Student: A methionine on one strand stands out at this site, among charged residues and loop glycines. The target is a hotdog fold thioesterase from Actinomycetes, possibly one domain of the full protein.

Target sequence: MTDTRSDPRPESPWITTDELNANGGELAARMGILFTEVGYDRVVATMPVEGNTQPYGILHGGASVVLAESVGSMMAVLYAGEGRAAVGMTINAIHHRPASSGMVTAVGTVMQAGRTTASIAIVLTDDQGRRVCSCTLLCQLRDAPPVQSGQRAG

Starting minibinder: SNYKIKLSILSNLVKMLTKKGFDEERVKRLIKILEKFSIKQLAKAFARVNRLIRNGGSDDEIEKAIKEIAKEN

Predicted structure:
């Protein structure tokens, strides 16, 4: 009999993509942010360029940052654990390439996570797999009171 | 890959239409149109359908938007 009681984390994440997308909040809904993968190895979300452009018709750099923060914050929440919260402290963004149409995809992976902090790398790519934006997000991890302590970060 | 990206966008477009209340036959007709879309057309369709749904657009307006994208280059 195989006793697979090795459990570095409790099984799969307690949040599914369907639940996350249903409760993503007004900004994510307006921007068309869609989580497609949620897991401890990575979090993935997409966003259309259309509807998120700056005045000259290319993807707004700030829209890239919103997508990156959304992905990174979810990753931090997963590492914080159920019943805890993640509060964004800083995000850094390097914009490498414009995106003028299609979807951009953000992939978040943990760089380091401990009891009180998590740092997340987020890479945005265009439809051709080219790097559009690179971000790092630092979050503080803390016990979650009934009120959302993370609201202050946004 | 491009194929995986297209499939992901298409799948989520279908989910949006189903959640909006499109019946199965209407969704099947729209899938036949959407399957021929490039990634750029699919992304545009996703953005416009999302916006129409959020703004209370009718099913006819949503279908029209998808069909108009099919006519673009």
């Amino acid at each position: 009999m195989t006793d697979t009681r090795s459990d570095p984390r409790p099984e799969s994440p307690w949040i599914t993509t369907d639940e996350l997308n249903a409760n993503g909040g007004e900004l994510a809904a307006r921007m068309g942010i869609l989580f497609t993968e949620v897991g401890y190895d990575r979090v993935v979300a997409t966003m259309p360029v259309e509807g998120n452009t700056q005045p000259y018709g290319i993807l707004h750099g700030g829209a890239s940052v919103v997508l990156a923060e959304s992905v990174g914050s979810m990753m931090a929440v997963l590492y914080a654990g159920e019943g805890r919260a993640a509060v964004g402290m800083t995000i850094n963004a390097i914009h490498h390439r414009p995106a003028s149409s299609g979807m951009v995809t953000a992939v978040g992976t943990v760089m380091q996570a401990g009891r009180t902090t998590a740092s997340i790398a987020i890479v945005l790519t265009d439809d051709q797999g080219r790097r559009v934006c690179s971000c790092t997000l630092l979050c503080q991890l803390r016990d979650a009171p009934p009120v959302q302590s993370g609201q202050r970060a946004g | 890959s491009n194929y995986k990206i297209k499939l992901s966008i298409l799948s989520n477009l279908v989910k949006m239409l189903t959640k909006k209340g499109f019946d199965e036959e209407r969704v099947k007709r729209l899938i036949k149109i959407l399957e021929k879309f490039s990634i750029k057309q699919l992304a545009k369709a996703f953005a416009r359908v999302n916006r129409l749904i959020r703004n209370g657009g009718s099913d006819d307006e949503i279908e029209k938007a998808i069909k108009e994208i099919a006519k673009e280059n």

Tutor: That is the target's Met103, and the binder approaches the site with its first and third helices. The structures here are computed, so every effect on binding is a prediction rather than a measurement. Each round is compared with the template, the best design so far.

Student: Which binds more strongly, the template or a variant with Lys44→Arg, Ala47→Val and Arg54→Glu?

Tutor: The template is predicted to. On its third helix, Lys44 grazes the target's Glu50, Ala47 rests against Pro48 and Glu50, and Arg54 lies along Ala29 and Arg30. The variant cannot be placed reliably, and no one substitution can be blamed.

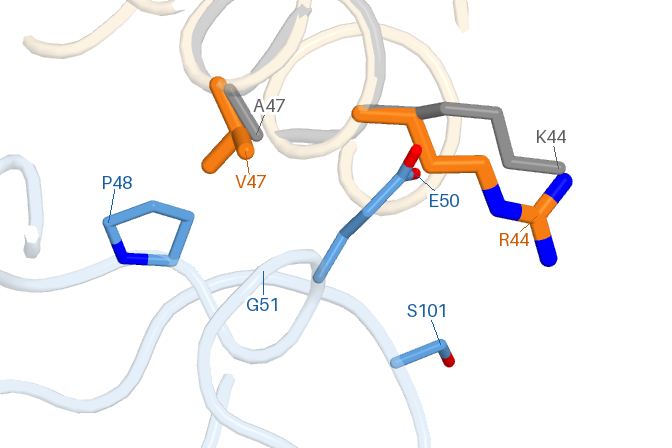
Ala47→Val and Lys44→Arg overlaid on the earlier pose, with old side chains gray, new ones orange, and the target's Pro48, Glu50, Gly51 and Ser101 blue. These views use one predicted model apiece and draw its polar contacts as dashes; some don't hold up in repeat predictions, and the text doesn't count them.

Student: Would I regret ordering Arg54→Asp?

Tutor: Probably, as predicted binding gets worse. Trading the like charge beside the target's Arg30 for an opposite one sounds attractive, but the variant finds no dependable pose. Arginine's long chain may provide packing that short aspartate cannot.

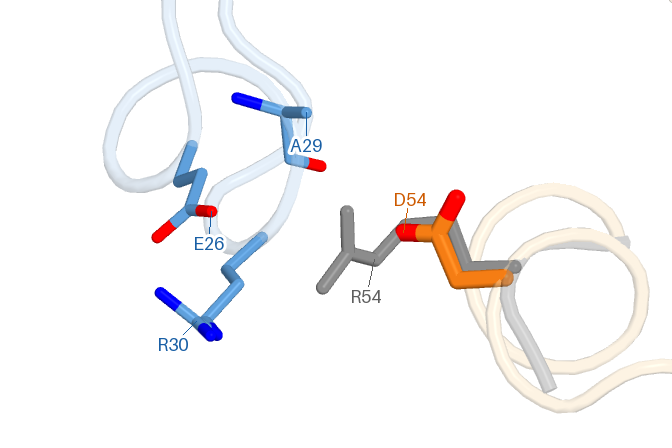
Arg54→Asp overlaid on the earlier pose, near the target's Glu26, Ala29 and Arg30.

Student: Would Ile39→Met bind better or worse than the template?

Tutor: Better, by prediction, so it becomes the template. Both side chains sit on the third helix against the target's loop residue Asp127. Unbranched, flexible methionine may fit more comfortably, though the contacts show no clear reason.

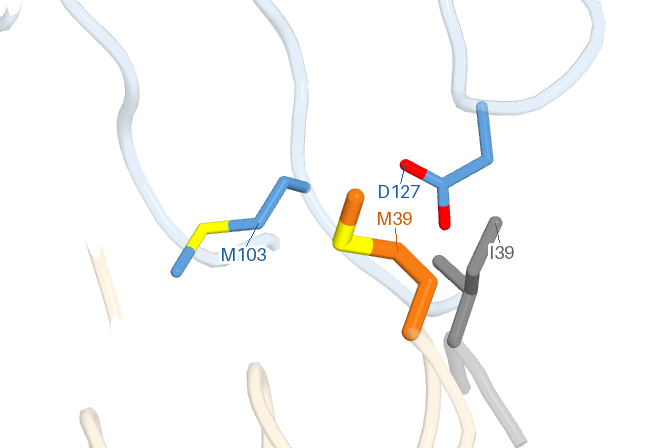
Ile39→Met beside the target's Met103 and Asp127.

Student: Do Ile5→Tyr, Ile9→Tyr and Lys44→Phe together gain affinity?

Tutor: No, predicted affinity falls sharply. The first helix's Ile5 and Ile9 lean on the target's Thr105 and Met103, while Lys44 skims Glu50. With the aromatic rings, the pose becomes uncertain. Crowding is plausible, but I cannot say where.

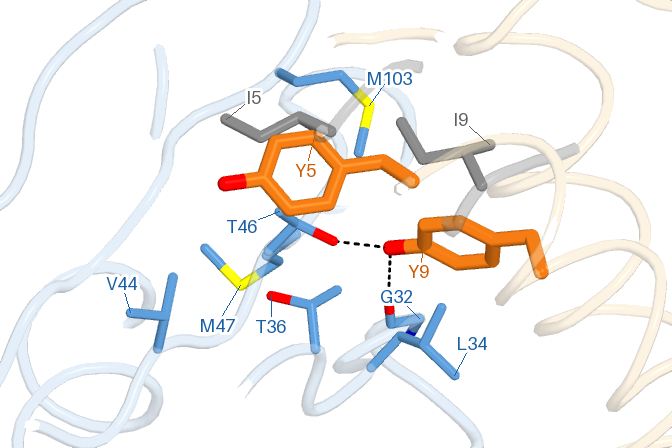
Ile9→Tyr and Ile5→Tyr, with target residues including Leu34, Thr36, Thr46 and Met103.

Student: How does Lys15→Tyr with Lys44→Asn and Arg48→Phe rank against the template?

Tutor: The template is predicted to bind far more strongly. Its Lys15 and Arg48 form salt bridges with the target's Asp18 and Glu50. The variant, whose placement is unresolved, removes both charges along with Lys44's, which probably suits these acidic partners poorly.

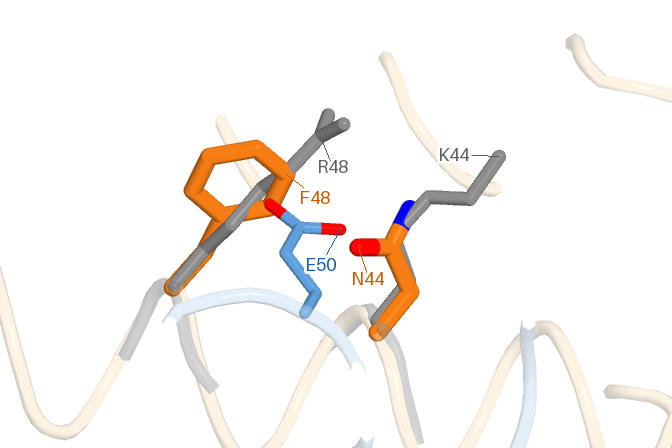
Arg48→Phe and Lys44→Asn overlaid on the earlier pose, beside the target's Glu50.

Student: Is Arg54→Tyr an order I'd regret?

Tutor: Probably, since computed binding is much worse. No trustworthy pose replaces the one with arginine against the target's Ala29 and Arg30. Size alone seems insufficient, and this position may need arginine's flexible reach or its charge.

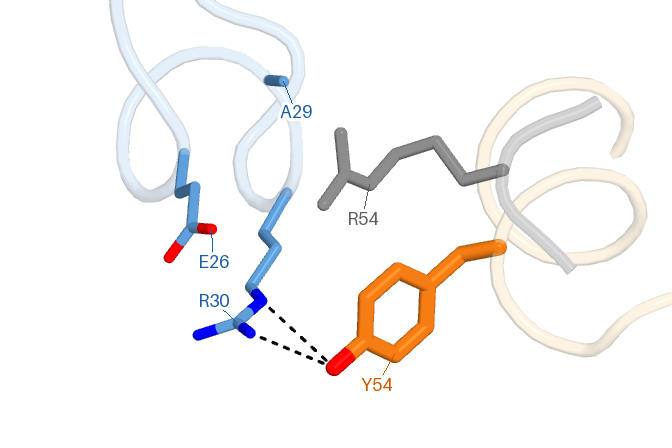
Arg54→Tyr near the target's Glu26, Ala29 and Arg30.

Student: Is Phe46→Tyr better or worse for binding?

Tutor: Far better in the prediction, and it is carried forward. Phenylalanine, on the third helix, sits against the target's Gly32, Leu34, Pro48 and Met103. Tyrosine keeps that packing except at Leu34 and adds a hydrogen bond to the Gly32 backbone. Its hydroxyl likely anchors the ring to that loop. The binder's Ile5 also gains contact with the target's Thr46.

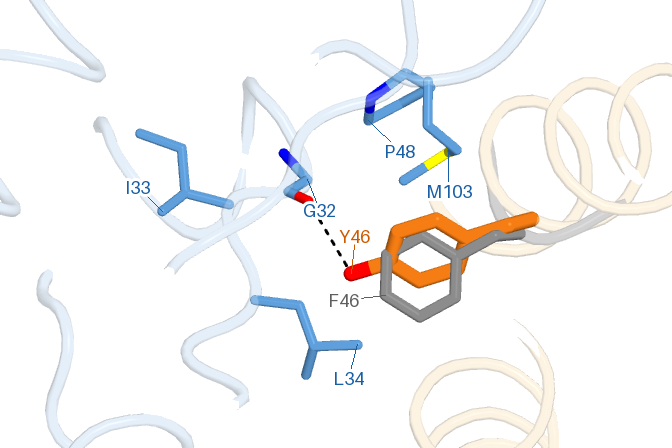
Phe46→Tyr among the target's Gly32, Ile33, Leu34, Pro48 and Met103.

Student: Is Ala43→Gly a gain-of-affinity substitution?

Tutor: No, predicted affinity is about unchanged, so the template stays. Alanine nestles against the target's Gly102 and Met103, whereas glycine only brushes them and Pro48. The binder's Lys40 gains packing against the target's Ser101, perhaps offsetting the lost methyl group.

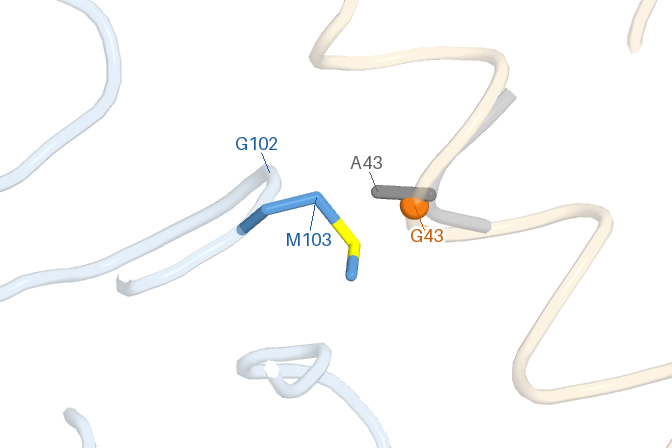
Ala43→Gly beside the target's Gly102 and Met103.

Student: Which is stronger, Ile9→Phe or the template?

Tutor: The template, by a wide predicted margin. Isoleucine meets the target's Met103, but phenylalanine leaves the binder without a convincing placement. Together with the earlier tyrosine variant, this suggests too little room for a ring.

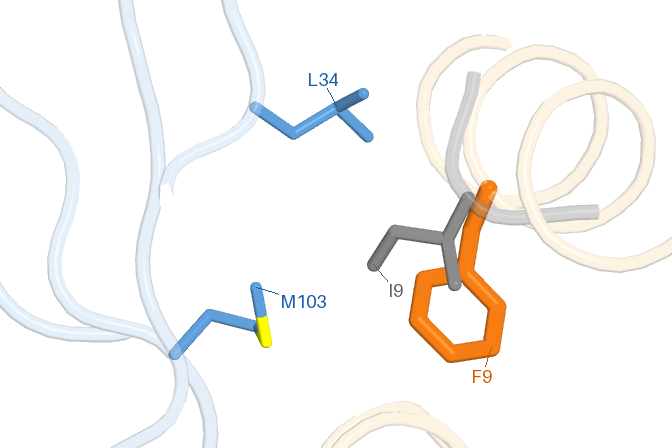
Ile9→Phe overlaid on the earlier pose, near the target's Leu34 and Met103.

Student: Would I be sorry to order Lys15→Ile?

Tutor: Probably, as binding is expected to weaken. The first helix loses its salt bridge to the target's Asp18, and isoleucine makes no lasting contact instead. That charge pair appears to be useful.

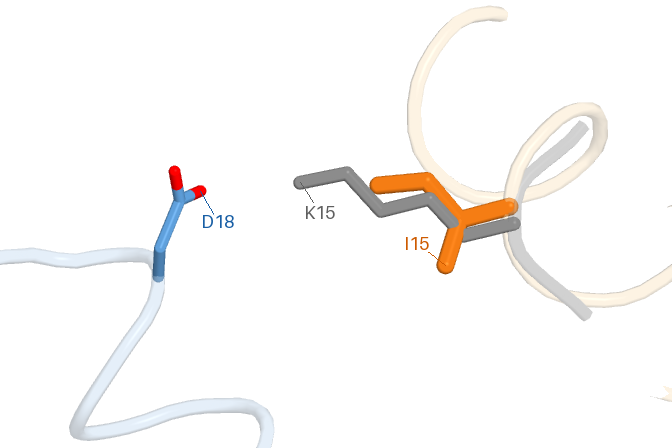
Lys15→Ile near the target's Asp18.

Student: Does Ala47→Leu bind better or worse?

Tutor: Much worse, in the prediction. Alanine fits against the target's Pro48 and Glu50, and with leucine no reliable pose emerges. The helix probably runs too close to this loop for a bulky side chain.

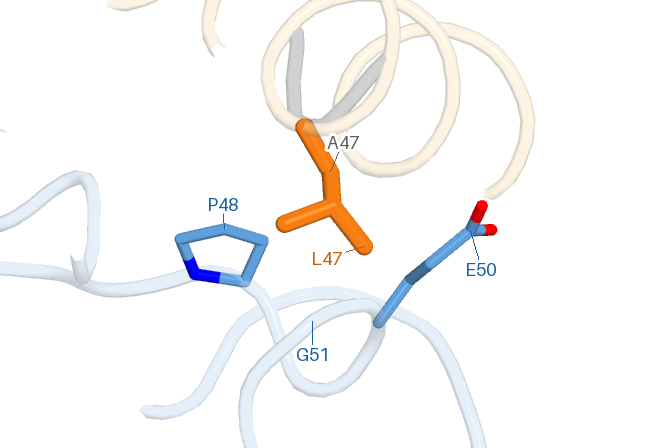
Ala47→Leu overlaid on the earlier pose, beside the target's Pro48, Glu50 and Gly51.

Student: Does combining Ala43→Met, Tyr46→Gln and Ala47→Lys raise affinity?

Tutor: No, computed affinity drops steeply, and the pose is in doubt. Long chains replace the alanines facing the target's Gly102 and Pro48, and the ring that hydrogen-bonds to Gly32 disappears. Any of these could be responsible.

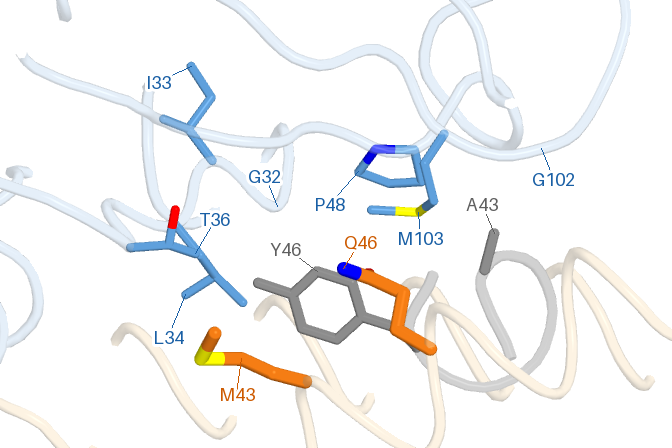
Tyr46→Gln and Ala43→Met, with target residues including Gly32, Pro48, Gly102 and Met103.

Student: Where does Lys4→Asn rank against the template?

Tutor: Far below it in predicted binding. In the template, this first-helix lysine lies against the target's Glu37 and forms a salt bridge with it. Asparagine holds no steady contact, and the binder adopts a different pose, so the charge may help orient it.

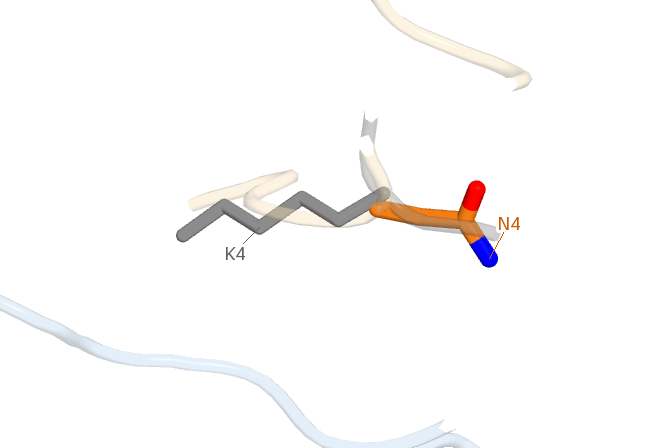
Lys4→Asn with the old binder overlaid on the new pose, where no target residue is close enough to be drawn.

Student: Would I regret Arg54→Asp on the present template?

Tutor: Probably, because predicted binding is far worse. Arginine's packing against the target's Ala29 and Arg30 again gives way to an uncertain pose, even with Met39 and Tyr46 in the binder.

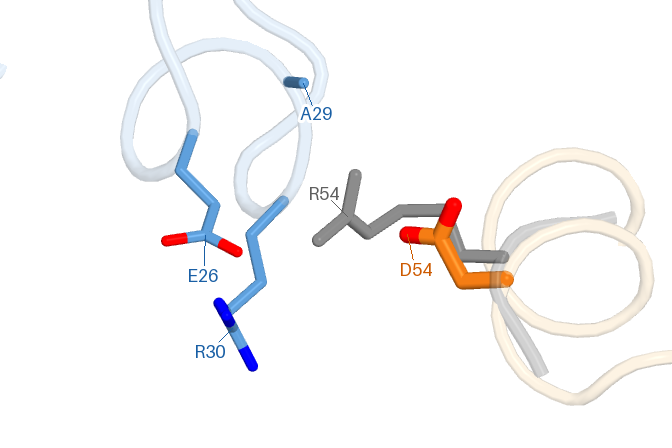
Arg54→Asp overlaid on the template's pose, near the target's Glu26, Ala29 and Arg30.

Student: Would Ile9→Val, Ala43→Gly and Ala47→Ser together bind better or worse?

Tutor: Better, as modelled, and all three enter the template. Serine keeps alanine's packing against the target's Pro48 and Glu50 and adds a hydrogen bond to the Glu50 backbone. Valine and glycine touch Met103 more lightly than their predecessors, while the binder's Asn2 and Lys40 gain packing against the target's Asp127 and Ser101. Smaller residues may let the helices settle differently. Glycine alone is neutral, but valine and serine are never isolated, so the credit stays with the set.

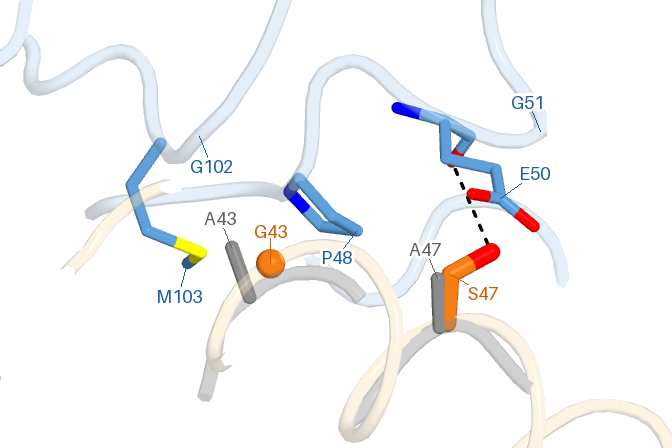
Ala47→Ser and Ala43→Gly beside the target's Pro48, Glu50, Gly51, Gly102 and Met103.

Student: Is there an affinity gain from Ile5→Tyr, Ser8→Asn and Tyr46→Thr?

Tutor: No, a large loss is predicted. In the template, Ile5 rests on the target's Thr46 and Thr105, Ser8 on Thr36, and Tyr46 bonds to Gly32. The variant has no credible placement. Losing the Tyr46 anchor is a likely cause, but the other substitutions could contribute.

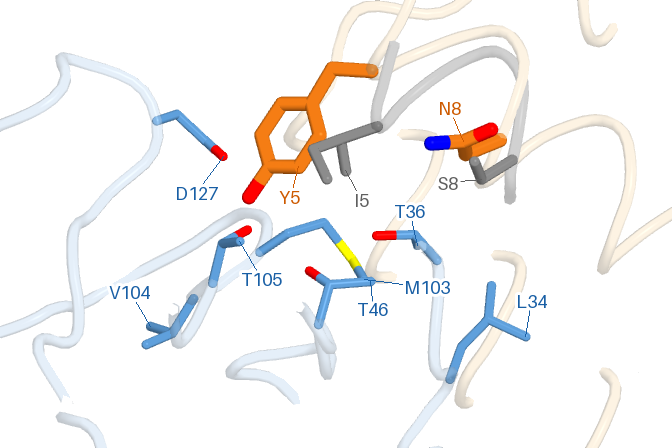
Ile5→Tyr and Ser8→Asn overlaid on the earlier pose, with target residues including Leu34, Thr36, Thr46 and Thr105.

Student: Which design comes out best overall?

Tutor: The one carrying Ile9→Val, Ile39→Met, Ala43→Gly, Phe46→Tyr and Ala47→Ser. It is predicted to bind far better than the start, with a confidently modelled interface.

Final sequence: SNYKIKLSVLSNLVKMLTKKGFDEERVKRLIKILEKFSMKQLGKAYSRVNRLIRNGGSDDEIEKAIKEIAKEN

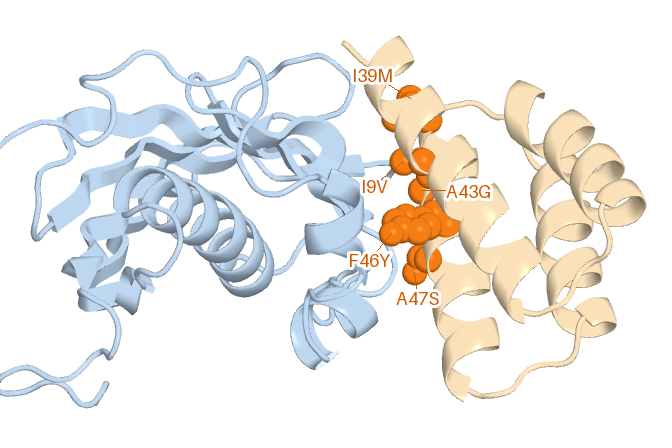
The whole final complex, with the target pale blue, the binder pale orange, and side chains that differ from the start as orange spheres.

Student: So what does this target want from a binder?

Tutor: The predictions favor tyrosine at binder position 46, packed against the target's Pro48 and Met103 and hydrogen-bonded to the Gly32 backbone. Around it they favor small residues: glycine or alanine at 43, serine or alanine at 47, and valine or isoleucine at 9. Methionine suits position 39, against the target's Met103 and Asp127.

They also favor keeping the binder's Lys4 and Lys15, whose acidic partners are Glu37 and Asp18, and Arg54 despite the target's neighboring Arg30. The binder's Arg48 pairs with the target's Glu50, though it is never changed alone. They argue against a ring at position 9, bulk at 47, and aspartate or tyrosine at 54.